A glutamine on one helix of the target, a thioesterase domain-containing protein, is the most distinctive residue of this site: it hydrogen-bonds to the backbone of the fourth helix of a 93-residue minibinder. All structures and binding effects described here are computed, so however reasonable they seem, none is a measurement.

Target sequence: MSRRIAREQTESPDFLSPFRHRLPLQLRFCDADRLGHVNNSVYQQFYDLGRLHYFMHVLGRPIDWDGVGVVLARVEIDFYRPLHVEERAAVATLVPGEFRTPKSFETLQAIYNPDSGLVYSVGQSVMVGFDPSTGHSTEILPEWWEAIDKWGRG

Starting binder sequence: SEFEKKLEKAVKKLEKIIEAFEEFEDDEEVFHAGVFHYYFMLLFQFFSLPGLSEEEKEEAVEALSEVLAERFGDEEVEEEVESFIEQLIELFR

Backbone model:
Amino acid sequence: MSRRIAREQTESPDFLSPFRHRLPLQLRFCDADRLGHVNNSVYQQFYDLGRLHYFMHVLGRPIDWDGVGVVLARVEIDFYRPLHVEERAAVATLVPGEFRTPKSFETLQAIYNPDSGLVYSVGQSVMVGFDPSTGHSTEILPEWWEAIDKWGRG
Amino acid sequence: SEFEKKLEKAVKKLEKIIEAFEEFEDDEEVFHAGVFHYYFMLLFQFFSLPGLSEEEKEEAVEALSEVLAERFGDEEVEEEVESFIEQLIELFR
């Protein structure tokens, strides 16, 4: 299990440097409460979008889950600062080299302001290989590992 | 149509996933997160298909959301998916 990311770590000017995948988000009134604060349930939706876009981009093809793919087995979200609907936001995603098994990898994500680099939230997840024909976990396909590793080298 | 066959298959996959997770997951947060993630995966797949009309995308949203609503209720589903769907529409505009 990866360690929880403390707010102070996100304040380092180099925190966002490892993130090569970034996806701008459009904040809408439906995303926020009466005070203009983006609802916590919306953060999970942003993180899901970021992960799915990452997989499509890294694999270099449309996602087709007729065969073996991945499912979300665990998610942890830390909220450091409120995100206001009038601010600019983006989600960044990477797959660390650590905490991998033959059947699983983790994602590390951040929701941040692309102008200032301010980090509002961090998301950490475990993805598990999944075979929809059996309904059971399975090994991550070699082409997934190849794509993730190639993307990580730049 | 080819779209309608794909959509029927996706609906059945989502129904199977909900059944599988109910059988094996006793943590409600893990169950909820996993099911909604799979729903998002299926929607992302449809929106990424070249040549789908706006009507077909709307049909996919409606059919897959109805599966979730049977388990979780209309209000919860709307709250938990609305922002993702709006982002997805904009992303593939």
């Amino acid at each position: 299990m990866s360690r929880r990311i403390a707010r102070e770590q996100t304040e380092s000017p180099d925190f966002l440097s490892p993130f090569r995948h970034r996806l701008p988000l459009q904040l809408r009134f439906c995303d926020a409460d009466r005070l203009g604060h983006v609802n916590n349930s919306v953060y999970q939706q942003f993180y899901d979008l970021g992960r799915l876009h990452y997989f499509m981009h890294v694999l270099g093809r449309p996602i087709d889950w007729d065969g073996v793919g991945v499912v979300l087995a665990r998610v942890e979200i830390d909220f450091y600062r409120p995100l206001h609907v009038e601010e600019r936001a983006a989600v960044a995603t990477l797959v660390p080299g650590e905490f991998r098994t033959p059947k699983s990898f983790e994602t590390l994500q951040a929701i941040y302001n692309p102008d200032s680099g301010l980090v509002y939230s961090v998301g950490q997840s475990v993805m598990v290989g999944f075979d929809p024909s059996t309904g059971h976990s399975t090994e991550i396909l070699p082409e997934w590992w190849e794509a993730i590793d190639k993307w990580g080298r730049g | 149509s080819e779209f309608e066959k794909k959509l029927e298959k996706a609906v059945k996959k989502l129904e199977k996933i909900i059944e599988a997770f109910e059988e094996f997951e006793d943590d409600e947060e893990v169950f909820h997160a996993g099911v909604f993630h799979y729903y998002f995966m299926l929607l992302f797949q449809f929106f990424s298909l070249p040549g789908l009309s706006e009507e077909e995308k709307e049909e996919a949203v409606e059919a897959l959301s109805e599966v979730l609503a049977e388990r979780f209720g209309d209000e919860e589903v709307e709250e938990e998916v609305e922002s993702f769907i709006e982002q997805l529409i904009e992303l593939f505009r």

At the start, binder helix 4 runs past target Q26, R28 and Q45, helix 2 lies against target D48, L52 and M56, and helix 1 reaches target W65, D66 and F130. Each trial mutates the baseline, meaning the best design so far, and is judged against it.

Trial 1, F44->S/E86->S, is expected to give a much weaker binder. Binder F44 spreads over target L49, L52, H53 and M56, whereas serine reaches only L52. Binder S86 still touches target R28 but lacks the glutamate's salt bridge, and binder H37 loses its hydrogen bond to target D48. Uncovering a largely hydrophobic patch and removing a charge pair could both be costly, but their shares cannot be separated.

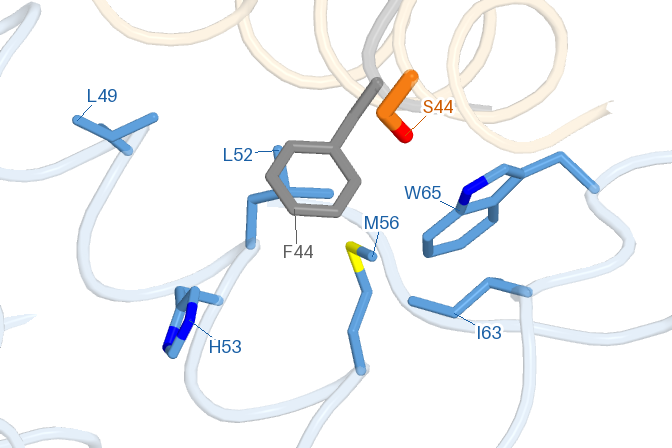
F44->S beside target L49, L52, H53 and M56, with the old side chain in gray, the new one in orange and target residues in blue. These views use one predicted model apiece and draw its polar contacts as dashes; only those that persist from model to model count as bonds in the text.

Trial 2 makes V81->D/L91->W, and a much weaker binder is predicted. The tryptophan keeps the leucine's contact with target H53 and adds target L23, while binder F92 loses target M56. Binder position 81 only grazes target Q45 before and after. The bulky ring may disturb its neighbor, or the new carboxylate may be poorly accommodated; neither mutation is tested alone.

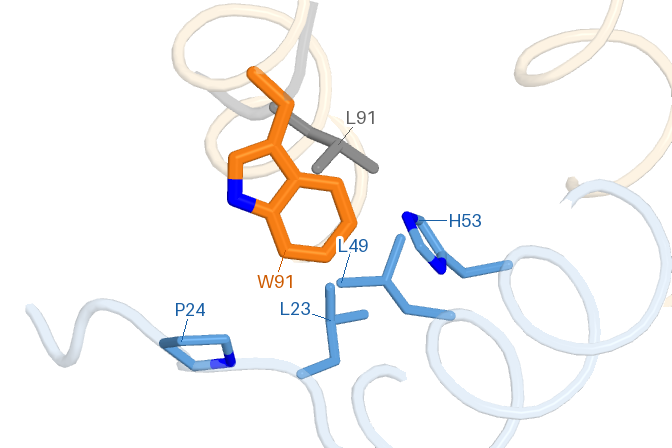
L91->W with target L23, P24, L49 and H53.

With Q87->D, trial 3 is expected to be a far weaker binder. Binder Q87 hydrogen-bonds to the backbone of target Q26 and rests against target Q26, F46 and L49. Aspartate retains only L49 of these and forms a salt bridge with target R28. The new charge pair apparently cannot make up for a shorter, charged side chain in this partly hydrophobic spot.

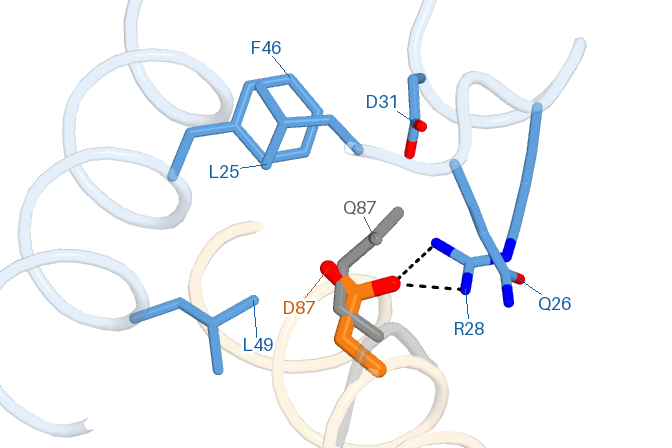
Q87->D with target Q26, R28, F46 and L49.

In trial 4, K13->E leaves predicted binding about the same. The lysine's salt bridge to target D66 and hydrogen bond to the backbone of target W65 both disappear, and glutamate finds no lasting partner. These polar contacts therefore seem to contribute little, as is common where water competes for them.

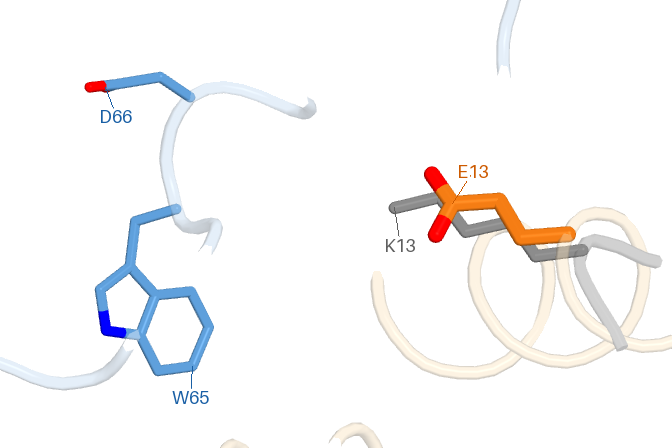
K13->E with target W65 and D66.

Trial 5, E79->Q/Q87->M, is expected to bind comparably, so the starting design remains the baseline. Binder position 79 bonds to target Q45 through its backbone, and that bond survives the change of side chain. Binder M87 gives up target Q26 but lies against target L25, F46 and L49. Read with trial 3, this suggests that a long, neutral side chain matters more at position 87 than the hydrogen bond does.

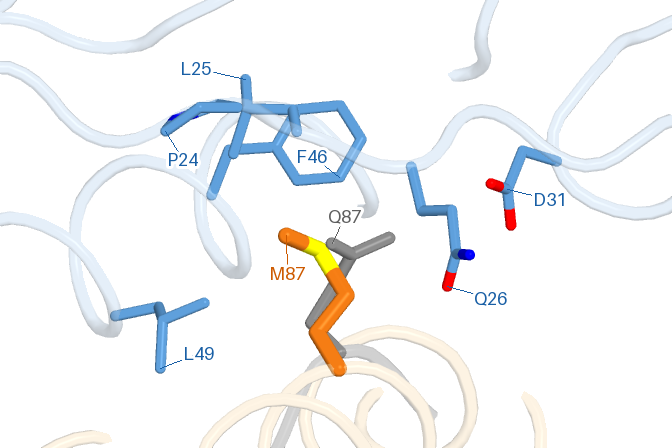
Q87->M with target L25, Q26, F46 and L49.

Trial 6 introduces H37->A, which is expected to make a stronger binder and is carried forward. Histidine hydrogen-bonds to target D48 and contacts target V71, L72 and M127; alanine touches only L72. Elsewhere, binder K16 gains a hydrogen bond to the backbone of target P132 and binder L49 meets target W65, although binder E90 leaves target Q26. One reading is that histidine crowds this spot, and a small residue lets the binder settle more favorably.

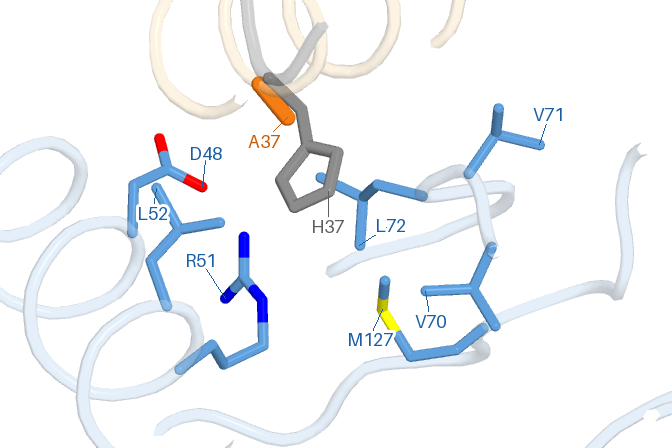
H37->A with target D48, V71, L72 and M127.

For K16->R/E86->D, trial 7, no appreciable change in binding is predicted. Arginine keeps the bond to the backbone of target P132 and adds one to that of S133. Binder D86 makes a salt bridge with target R28, which E86 merely touches in this baseline. The added polar contacts bring no evident benefit, and neither mutation is kept.

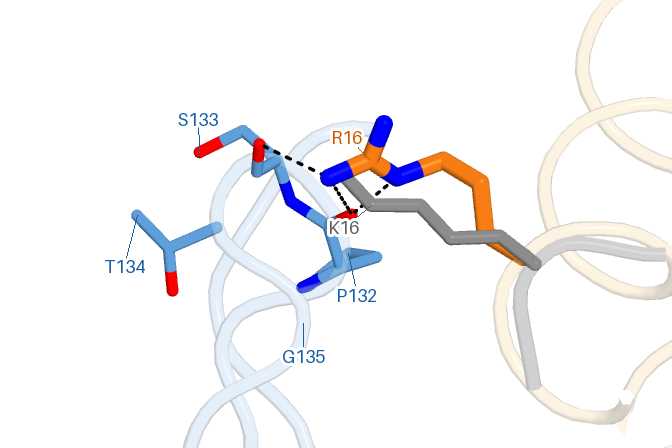
K16->R with target P132, S133, T134 and G135.

Trial 8 tests L49->Y/E86->D and is expected to match the baseline. In a binder loop, tyrosine leans on target W65 just as leucine does. Binder D86 again pairs with target R28, while binder K16 loses its bond to target P132. The larger ring finds no new partner, which may be why it offers no apparent advantage.

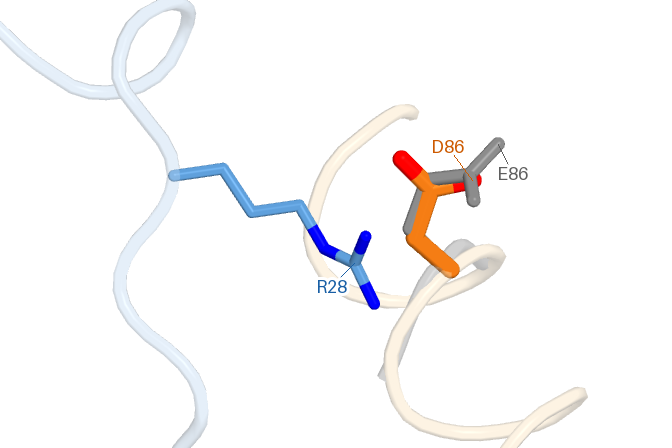
E86->D with target R28.

Trial 9, K13->R/F46->H, yields what is expected to be a much weaker binder. In the baseline, binder K13 engages target W65 and D66, and binder F46 sits against W65. The mutant cannot be placed reliably on the target, so there are no new contacts to interpret. Since position 13 tolerates glutamate, suspicion falls on replacing hydrophobic F46 with a more polar ring, but an effect of arginine is not excluded.

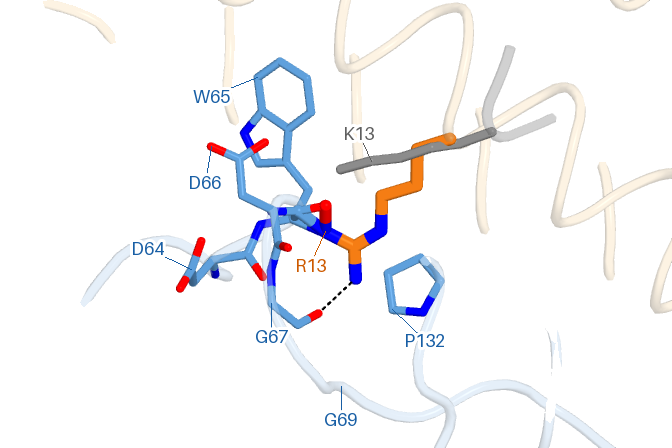
K13->R with target D64, W65, D66 and P132.

In trial 10, V30->Q/V81->T is predicted to give a stronger binder, and both mutations join H37->A in the baseline. Binder V30 hardly reaches target A73, whereas the longer glutamine lies along target R74 and hydrogen-bonds to the backbone of V75. Binder T81, like valine, only brushes target Q45, and binder K9 loses its salt bridge to target D66. An amide engaging the backbone of a target strand is the more visible explanation, though the threonine may also contribute.

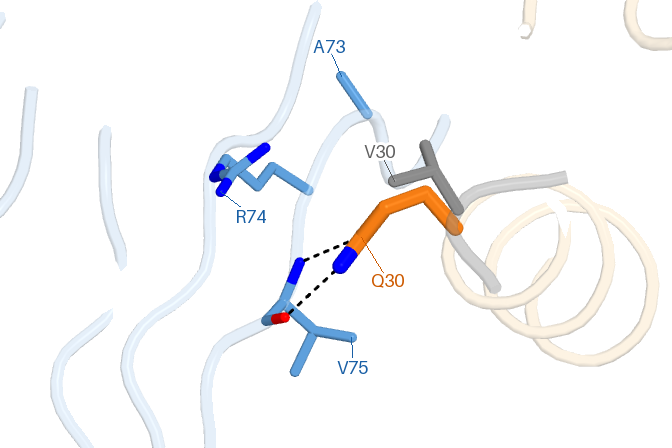
V30->Q with target A73, R74 and V75.

Trial 11 makes T81->Y, and the result is expected to be a weaker binder. Tyrosine makes fuller contact with target Q45, but the backbone hydrogen bonds from binder E79 and S83 to that glutamine are lost. The ring probably disturbs how Q45 sits against helix 4. Binder K9 regains target D66 and binder K13 touches target P132, without offsetting the loss.

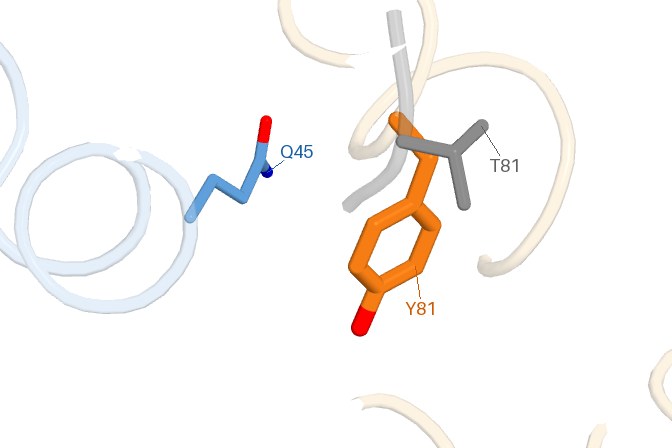
T81->Y with target Q45.

With A37->S in trial 12, the binder is expected to be neither stronger nor weaker. Serine keeps the contact with target L72 and restores a hydrogen bond to target D48, the partner of the original histidine. Across the three residues tried here, small size seems to count for more than that bond. Alanine stays.

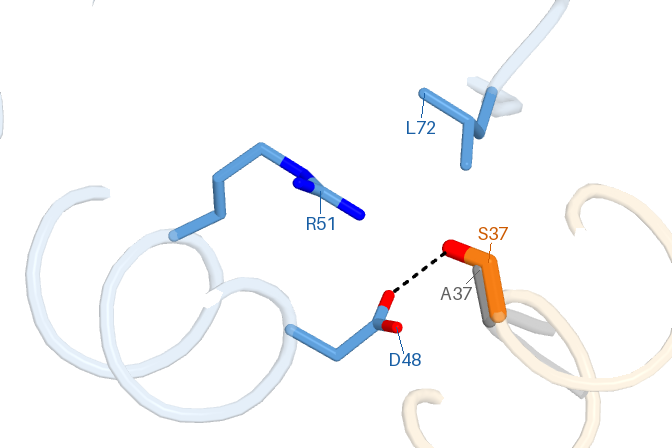
A37->S with target D48, R51 and L72.

Trial 13, E82->D, leaves expected binding essentially unchanged. Binder E82 only skims target C30 and Q45 in the baseline. Aspartate forms a salt bridge with target R28, and its backbone bonds to Q45, but binder E86 loses its own bridge to R28. The arginine appears simply to exchange one acidic partner for another.

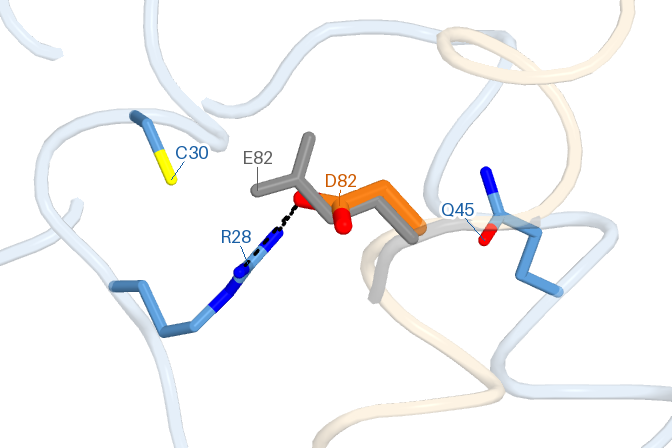
E82->D with target R28, C30 and Q45.

Trial 14 pairs F21->L/F40->H, and a binder of similar strength is predicted. Binder F21 contacts target V71, whereas leucine just grazes target L72. Binder H40 keeps the phenylalanine's contacts with target Q45 and D48 and adds a hydrogen bond to D48. Among other shifts, binder A20 meets target F130, while binder E79 and S83 lose their backbone bonds to target Q45. Gains and losses may cancel, so losing those bonds does not always mean weaker predicted binding.

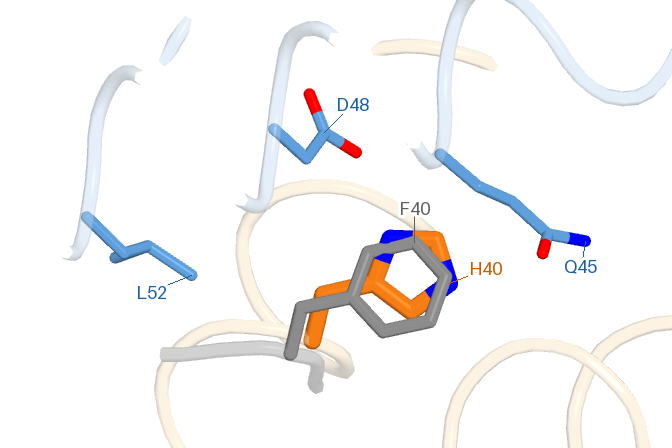
F40->H with target Q45, D48 and L52.

In trial 15, Y38->Q is expected to bind about as well as the baseline. Glutamine preserves the tyrosine's contact with target V71 and adds a hydrogen bond to the backbone of target V70. The aromatic ring seems dispensable, but the new bond brings no clear gain, and the mutation is not retained.

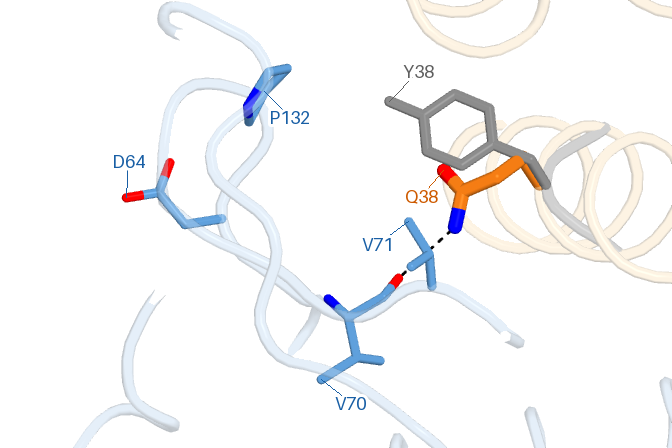
Y38->Q with target D64, V70, V71 and P132.

The best design overall is that of trial 10. It carries V30->Q/H37->A/V81->T, has a confidently modelled interface and is expected to be a much stronger binder than the starting design.

Final binder sequence: SEFEKKLEKAVKKLEKIIEAFEEFEDDEEQFHAGVFAYYFMLLFQFFSLPGLSEEEKEEAVEALSEVLAERFGDEEVEEETESFIEQLIELFR

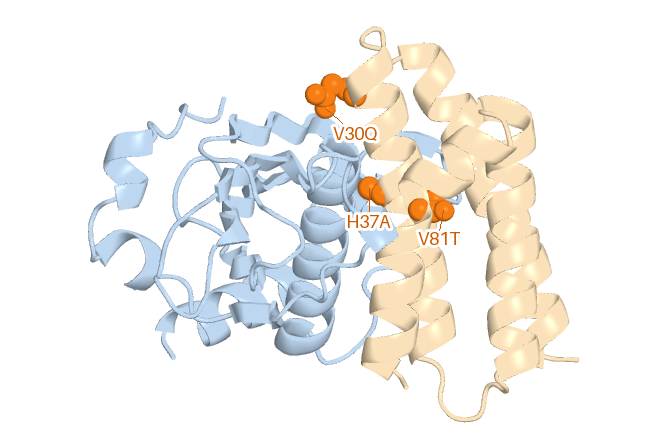
The final complex, with the target in pale blue, the binder in pale orange and the side chains changed by V30->Q/H37->A/V81->T as orange spheres.

For this target, the predictions favor a hydrophobic face, built from binder M41, F44, F84, L91 and F92, over target L49, L52, H53 and M56, with the backbone of binder helix 4 holding target Q45. They favor a long, neutral side chain, glutamine or methionine, at binder position 87 against target F46 and L49, and a small one, alanine or serine, at binder position 37 beside target L72. Binder Q30, reaching the target strand at R74 and V75, is favored in combination with binder T81.

The predictions disfavor histidine at binder position 37, tyrosine at 81 and aspartate at 87, as well as the pairs F44->S/E86->S, V81->D/L91->W and K13->R/F46->H, whose members are not tested singly. Extra salt bridges or hydrogen bonds to target R28, D48 and S133 bring no clear predicted gain, so fitting each side chain's size and polarity to its surroundings appears more useful than adding polar contacts.